User: My target is a GFA family protein from Zavarzinia: MSDAPARPVTAADPLTGSCLCGAVRYRITAAPNSVSHCHCTLCRKAAGAGFVTWATVPRAAFALEGRVTEYAWSPRSRRQFCARCGSQLTFRFVELAEEIDFTCATLDDPSRISPEYHTWVSKQLPWIVLGEDNIPHYAEWGVDSVPEGA
The starting nanobody is: QVQLQESGGGLVQPGGSLRLSCAASGDFLKMKSVGWYRQAPGHQRELVAVKMGPRRLSYTESVKGRFTISRDNARKMVYLQMNSLKPEDTAVYYCNADKEFWGFSYSSEYMYWGQGTQVTVSS

Structure prediction before any mutation:
């Protein structure tokens, strides 16, 4: 197994990523504050995926070019996705204006980050079988906020 | 249902420290986030610090590096350690808990507030 450390994230060696069609591109110039796998129902439905890996960075360290569409499931959160191809790219809380999350699966080189924990494993799909990854698994502290039948 | 009661406010000199405490009763462990807000005279109530779920901590910019929120589930307590206090930190500080924080609730059914504790930083 490789012990090589990931290259530091800096303005001189940023993380970069894009949507599926390439029309939206982004760069990150500071190391993420948090990287996690979210199994909640909202993330699953928004991405059409079993779970979504998010990294949280300062808003000032995140730059995006290209046209996105923004969706507000509630007044307190916003999700952005590519206006052309629909790739989910960002999430933010309105009250936390200085932070933004991005989807790690859309990075050009995802190996430059390492997830630190799982959240909402109480909503983990029963047919998603995960191996041991030696990071904390949190059942949840929240109520699932997806309306019935949505 | 949760009831919240703050303590630890007071008068302090600029550069000083205070530790605010928030004692909870009832369904504290069901709360998805805990936080501190503050309101100065003539101003809207503003977010100071929030702890969302098990690991995510966020602070308003003016207090980063000076204030620390923590949550003690065993004792049903929320704390705000305030260091390097400035006159502009003068406000009533409110403890908050939110059952439905995950991007969703301005509903009063899901948000719970303490009565507030006054912090005064003399100039």
């Amino acid at each position: 197994m490789s012990d090589a450390p990931a290259r530091p994230v800096t303005a001189a060696d940023p993380l970069t990523g894009s949507c599926l069609c390439g029309a939206v591109r982004y760069r990150i110039t500071a190391a993420p504050n948090s990287v996690s796998h979210c199994h909640c129902t909202l993330c699953r439905k928004a991405a059409g995926a079993g779970f979504v890996t998010w990294a949280t960075v300062p808003r000032a360290a995140f730059a995006l070019e290209g046209r996105v569409t923004e969706y507000a499931w509630s007044p307190r959160s916003r999700r952005q996705f590519c206006a052309r191809c629909g790739s989910q790219l960002t999430f933010r809380f309105v009250e936390l204006a200085e932070e933004i999350d991005f989807t790690c699966a859309t990075l050009d080189d995802p190996s430059r980050i390492s997830p630190e924990y799982h959240t909402w494993v109480s909503k983990q799909l029963p047919w998603i079988v995960l191996g041991e990854d030696n990071i904390p698994h949190y059942a949840e502290w929240g109520v699932d906020s997806v309306p019935e039948g949505a | 249902q949760v009831q919240l009661q703050e303590s630890g406010g007071g008068l302090v000199q600029p550069g000083g420290s205070l530790r605010l405490s928030c004692a909870a009763s009832g369904d504290f462990l069901k709360m998805k986030s805990v936080g501190w807000y503050r309101q100065a005279p003539g101003h809207q109530r503003e977010l100071v610090a929030v702890k969302m779920g098990p690991r995510r901590l966020s602070y308003t910019e003016s207090v980063k590096g000076r204030f620390t929120i923590s949550r003690d589930n065993a004792r049903k307590m929320v704390y705000l350690q305030m260091n390097s206090l400035k006159p502009e930190d003068t406000a009533v500080y409110y403890c908050n808990a939110d059952k439905e924080f995950w991007g969703f609730s301005y509903s009063s059914e899901y948000m719970y507030w303490g009565q507030g504790t006054q912090v005064t930083v003399s100039s």
How does it sit?

Reply: Every structure and binding outcome here is computed rather than measured. Numbering is sequential along each chain. In CDR2, M52 rests on target F93 and L96, P54 meets Y138 and W141, and R56 forms salt bridges with E99 and D101. CDR3 lies along target W73 to S77.

User: Is mutating S to Y at position 58, F to L at 104 and Y to I at 106 deleterious to binding?

Reply: No, it is predicted to be advantageous, giving the current lead. Y58 in CDR2 keeps serine's contact with target L96 and trades a hydrogen bond to E99 for bonds to the A97 and E98 backbone, plausibly through its longer reach. In CDR3, residue 104 moves from target W73 to F93, and 106 from P75 and R76 to S74.

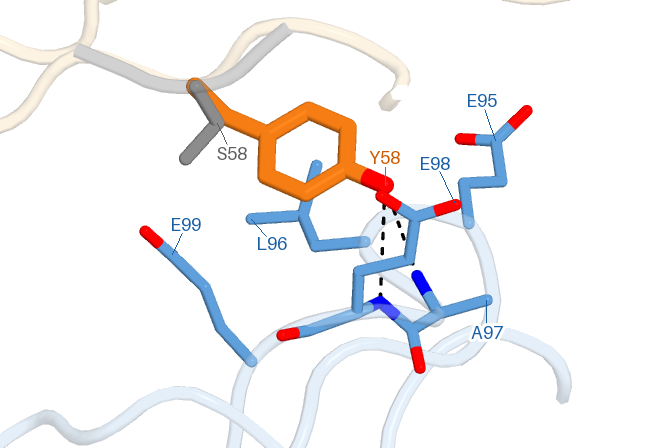
S to Y at 58 near target L96 to E99, with the old side chain gray, the new orange and the target blue. In every panel, a dashed line is a polar contact in that particular model; the text goes by what most predictions agree on, which may be fewer bonds.

User: Does Y to S at 58, L to Y at 104 and I to Y at 106 improve binding?

Reply: No, predicted binding stays roughly level, so the current lead stands. S58 returns to hydrogen bonding with target E99, while Y104 meets L42 and W73, and Y106 meets R76. These aromatic contacts may offset those lost at 58.

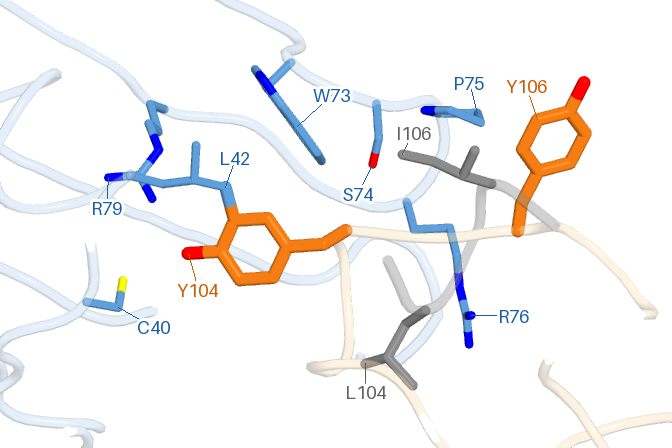
Tyrosines at 104 and 106 near target L42, W73 and R76.

User: Weaker or stronger with L to M at 29, G to A at 53 and P to G at 54?

Reply: Much weaker in prediction, with no reliable placement. In the current lead, L29 in CDR1 grazes target V143, G53 bonds backbone to backbone with W141, and P54 touches Y138. Replacing the glycine and proline may disturb CDR2's shape.

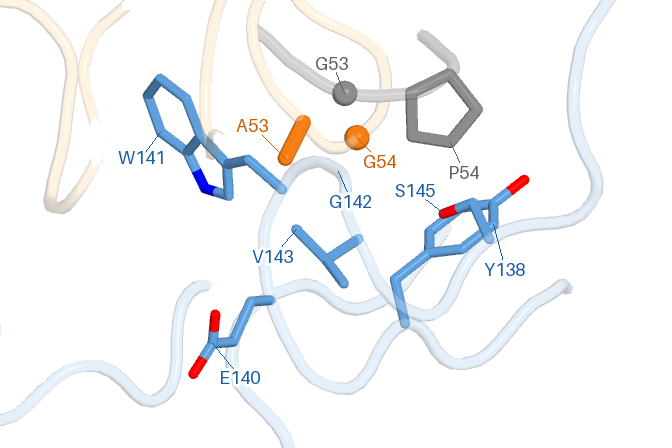
G to A at 53 and P to G at 54 near target Y138 and W141.

User: What are K to A at 51, R to M at 56 and Y to L at 58 likely to do?

Reply: Likely diminish binding sharply; no dependable complex emerges. K51 has no lasting target contact, but methionine cannot replace R56's salt bridges to target E99 and D101, and leucine lacks Y58's hydroxyl. Either loss could matter.

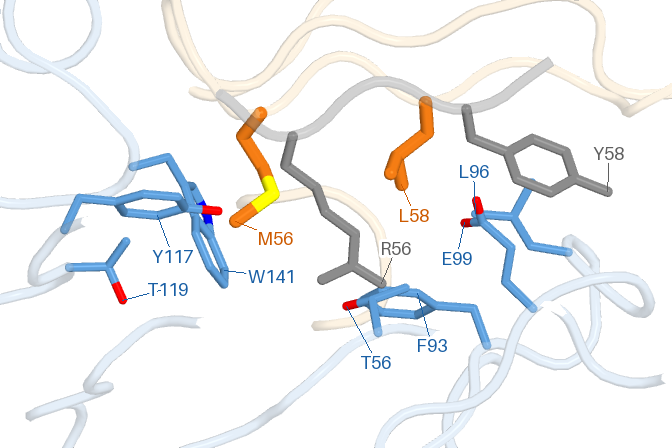
R to M at 56 and Y to L at 58 near target L96 and E99.

User: Are K to L at 30, G to D at 53 and S to V at 105 deleterious?

Reply: Yes, they are predicted to be, and the pose becomes uncertain. Binder K30 and S105 contribute little contact, so I suspect aspartate fits poorly where G53 meets the backbone of target W141.

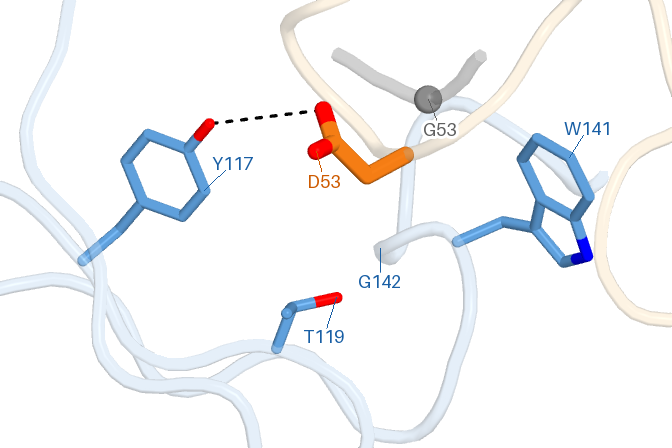
G to D at 53 near target W141 and G142.

User: Does the binder stick better with K to L at 51, G to R at 53 and Y to K at 58?

Reply: No, predicted binding is far worse, without a convincing pose. Arginine may crowd G53's spot against target W141, and lysine removes the ring lying on L96 and E99. Their separate effects, and that of losing K51, are unknown.

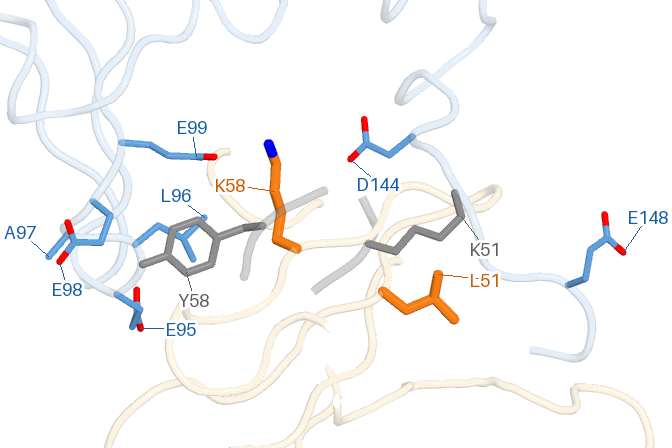
K to L at 51 and Y to K at 58, with target L96 to E99.

User: Weaker or stronger with L to N at 29, G to F at 103 and M to R at 111?

Reply: Stronger, as predicted, and this mutant becomes the current lead. Where glycine made no stable contact, F103 nestles among target L42, F93, W120 and W141, a hydrophobic patch suited to a ring. Residue 111, previously resting on target R76, now forms a salt bridge with E95, despite R76's like charge. N29 loses a faint V143 contact. F103 is a plausible contributor, but is not isolated.

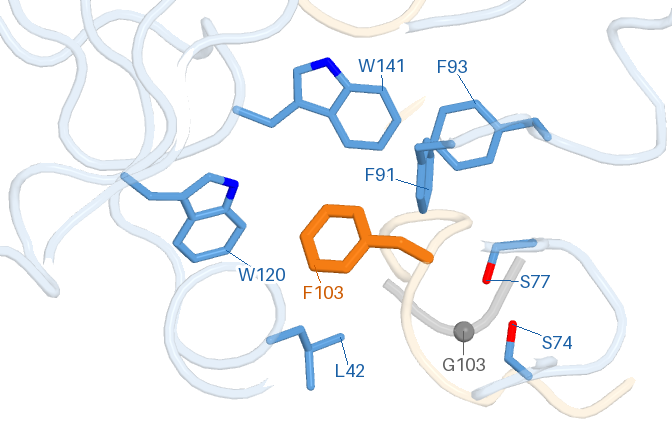
G to F at 103 among target L42, F93, W120 and W141.

User: What are L to P at 57, L to T at 104 and S to E at 105 likely to do?

Reply: Likely enhance binding, so the current lead takes all three. P57 gives up a light touch on target E99, T104 brushes W73 and S74 much as leucine did, and E105 gains contact with P75. Binder R55 picks up a salt bridge to target E99 as R56 loses its own, so proline may be reshaping CDR2.

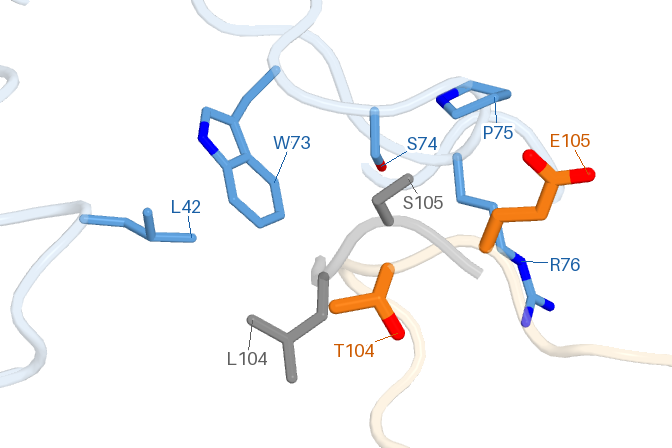
L to T at 104 and S to E at 105 beside target W73 to R76.

User: Is E to D at 105 deleterious?

Reply: No, it is predicted to be neutral, and E105 stays. Both acids rest on target P75, suggesting their length matters little.

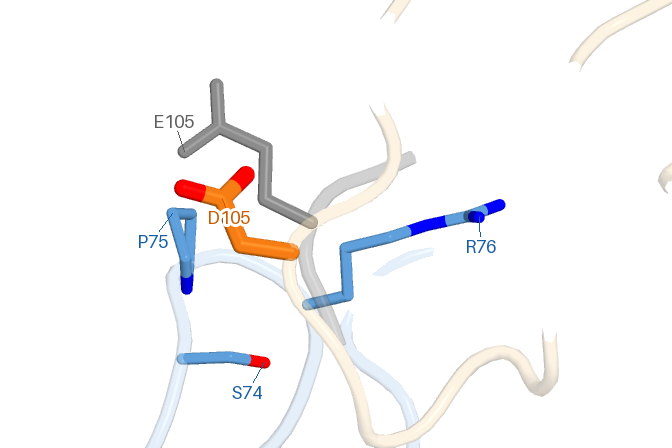
E to D at 105 beside target P75.

User: Do N to S at 29, Y to L at 58 and R to F at 111 improve binding?

Reply: No, modelled binding is far worse, with no trustworthy pose. Binder N29 only skims the target, and R111 sits near the like-charged target R76. Losing Y58's hydrogen bonds to target A97 and E98 seems the likelier cause.

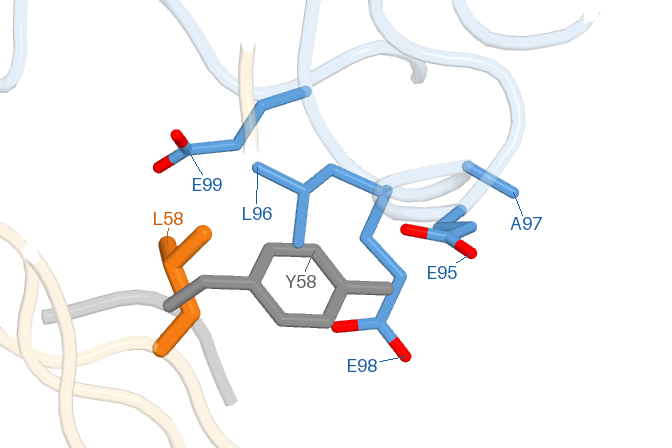
Y to L at 58 near target L96 to E99.

User: Weaker or stronger with N to A at 29, P to K at 54 and Y to W at 59?

Reply: Weaker, the predictions say. Proline fits against target Y117, Y138 and W141; lysine keeps Y138, reaches G142 and bonds through its backbone to W141, but leaves Y117. Proline's compact rigidity may suit these rings better. Binder contacts at 29 and 59 are marginal at most.

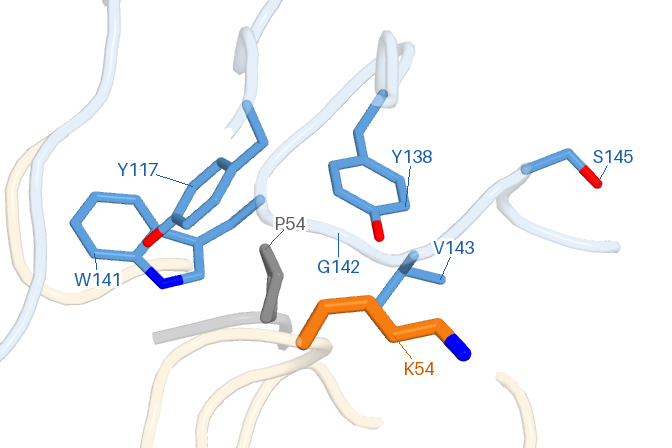
P to K at 54 near target Y117, Y138 and W141.

User: What's Y to E at 58 likely to do?

Reply: Likely diminish binding severely, leaving no credible pose. This mutation comes alone, so the position clearly matters. It removes the ring lying on target L96, E98 and E99, and probably brings repulsion from those glutamates.

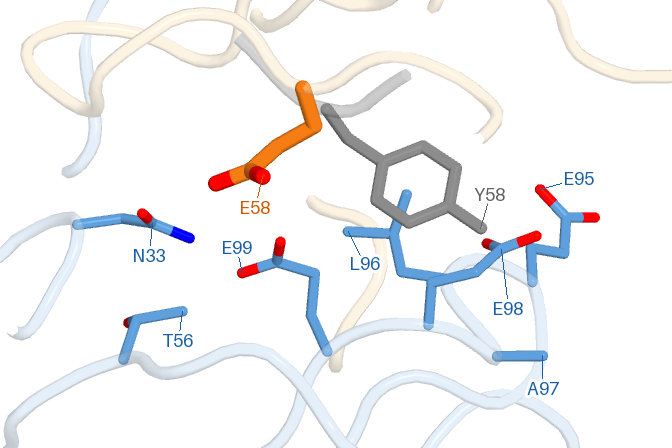
Y to E at 58 beside target L96, E98 and E99.

User: Are R to K at 55, Y to V at 58 and F to Y at 101 deleterious?

Reply: Yes, predicted binding falls. K55 keeps the salt bridge to target E99 but loses D101, perhaps needing arginine's broader charged tip. V58 still touches target L96 and E99, without the backbone hydrogen bonds. Residue 101 leaves target W120, E140 and W141 for R76 and E95.

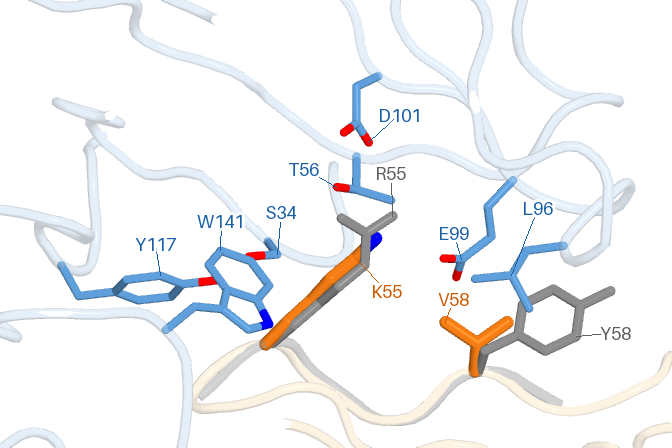
R to K at 55 and Y to V at 58 near target L96, E99 and D101.

User: Do R to T at 55, Y to H at 58 and W to Q at 102 improve binding?

Reply: No, they make predicted binding far worse, and placement is unreliable. Threonine cannot form salt bridges with target E99 and D101, histidine lacks tyrosine's reach, and glutamine gives up W102's broad cover of target R76, F93, E95 and L96. Any could be responsible.

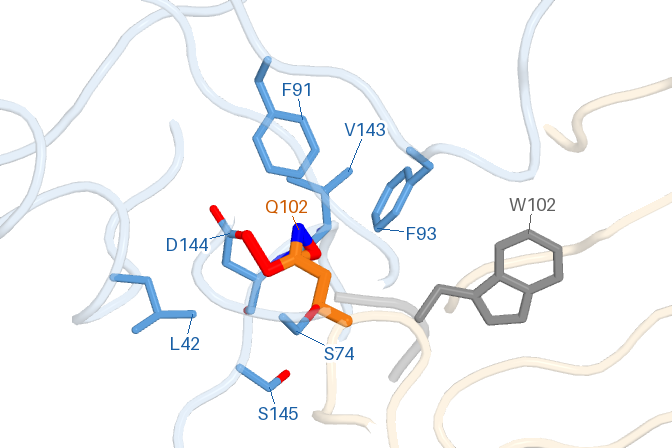
W to Q at 102 near target L42, F91 and F93.

User: Weaker or stronger with E to D at 100?

Reply: Predicted stronger, making this the current lead. Neither acid holds a target contact, so the gain has no direct explanation. CDR3 may settle differently: binder F101 leaves target W120 and W141 and bonds to R76, while binder K32 gains W120.

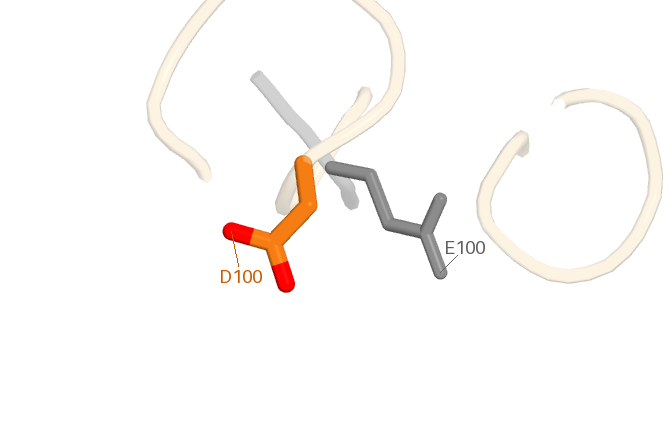
E to D at 100, with no target residue close enough to draw.

User: What are R to V at 55, I to S at 106 and R to Y at 111 likely to do?

Reply: Likely diminish binding greatly, with a shifted pose. V55 touches target Y117 and W141 instead of pairing with E99 and D101. Binder residues 106 and 111 have little or no contact either way, so I suspect the missing charge at 55, although binder R56 regains E99.

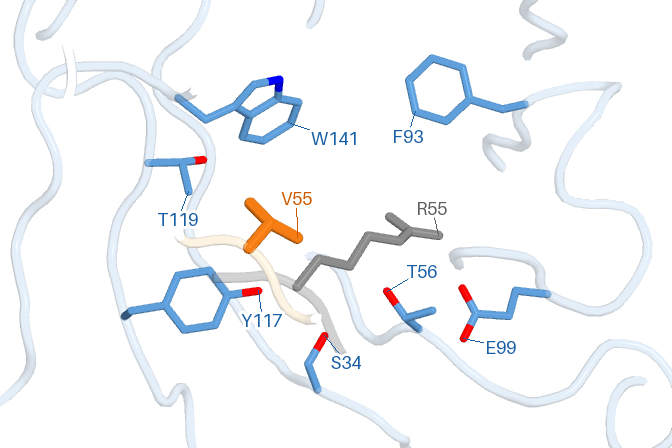
R to V at 55 near target E99, Y117 and W141.

User: Which design is best overall?

Reply: The current lead, with a confidently modelled interface and far better predicted binding than the start. It carries N29, P57, Y58, D100, F103, T104, E105, I106 and R111.
Its sequence is: QVQLQESGGGLVQPGGSLRLSCAASGDFNKMKSVGWYRQAPGHQRELVAVKMGPRRPYYTESVKGRFTISRDNARKMVYLQMNSLKPEDTAVYYCNADKDFWFTEISSEYRYWGQGTQVTVSS

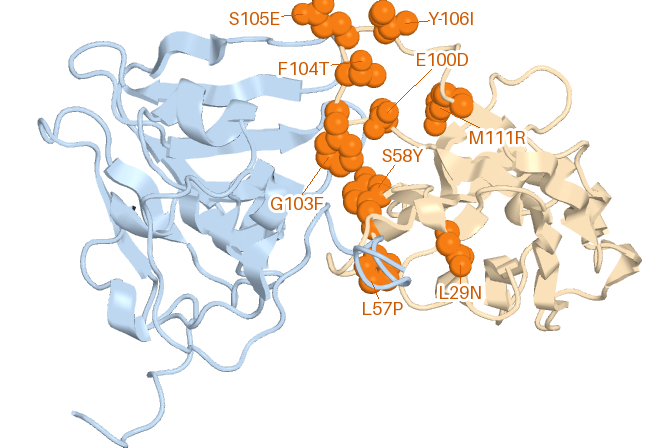
The final complex, target pale blue and binder pale orange, with mutated side chains as orange spheres.

User: What does this target want from a binder?

Reply: The predictions favor arginine at 55 facing target E99 and D101, and tyrosine at 58 lying on L96 and bonding to the A97 and E98 backbone. They favor hydrophobic M52, W102 and F103 over target F93, L96 and W141, with G53 and P54 retained near its aromatic residues. Binder K32 and R56 supply positive charge for target E140 and E116, while F101 and T104 make backbone hydrogen bonds with R76. The shorter acid is preferred at 100; either serves at 105.

Above all, avoid glutamate at 58. Replacing G53, P54 or R55 also looks risky, though that evidence comes only from combined mutations.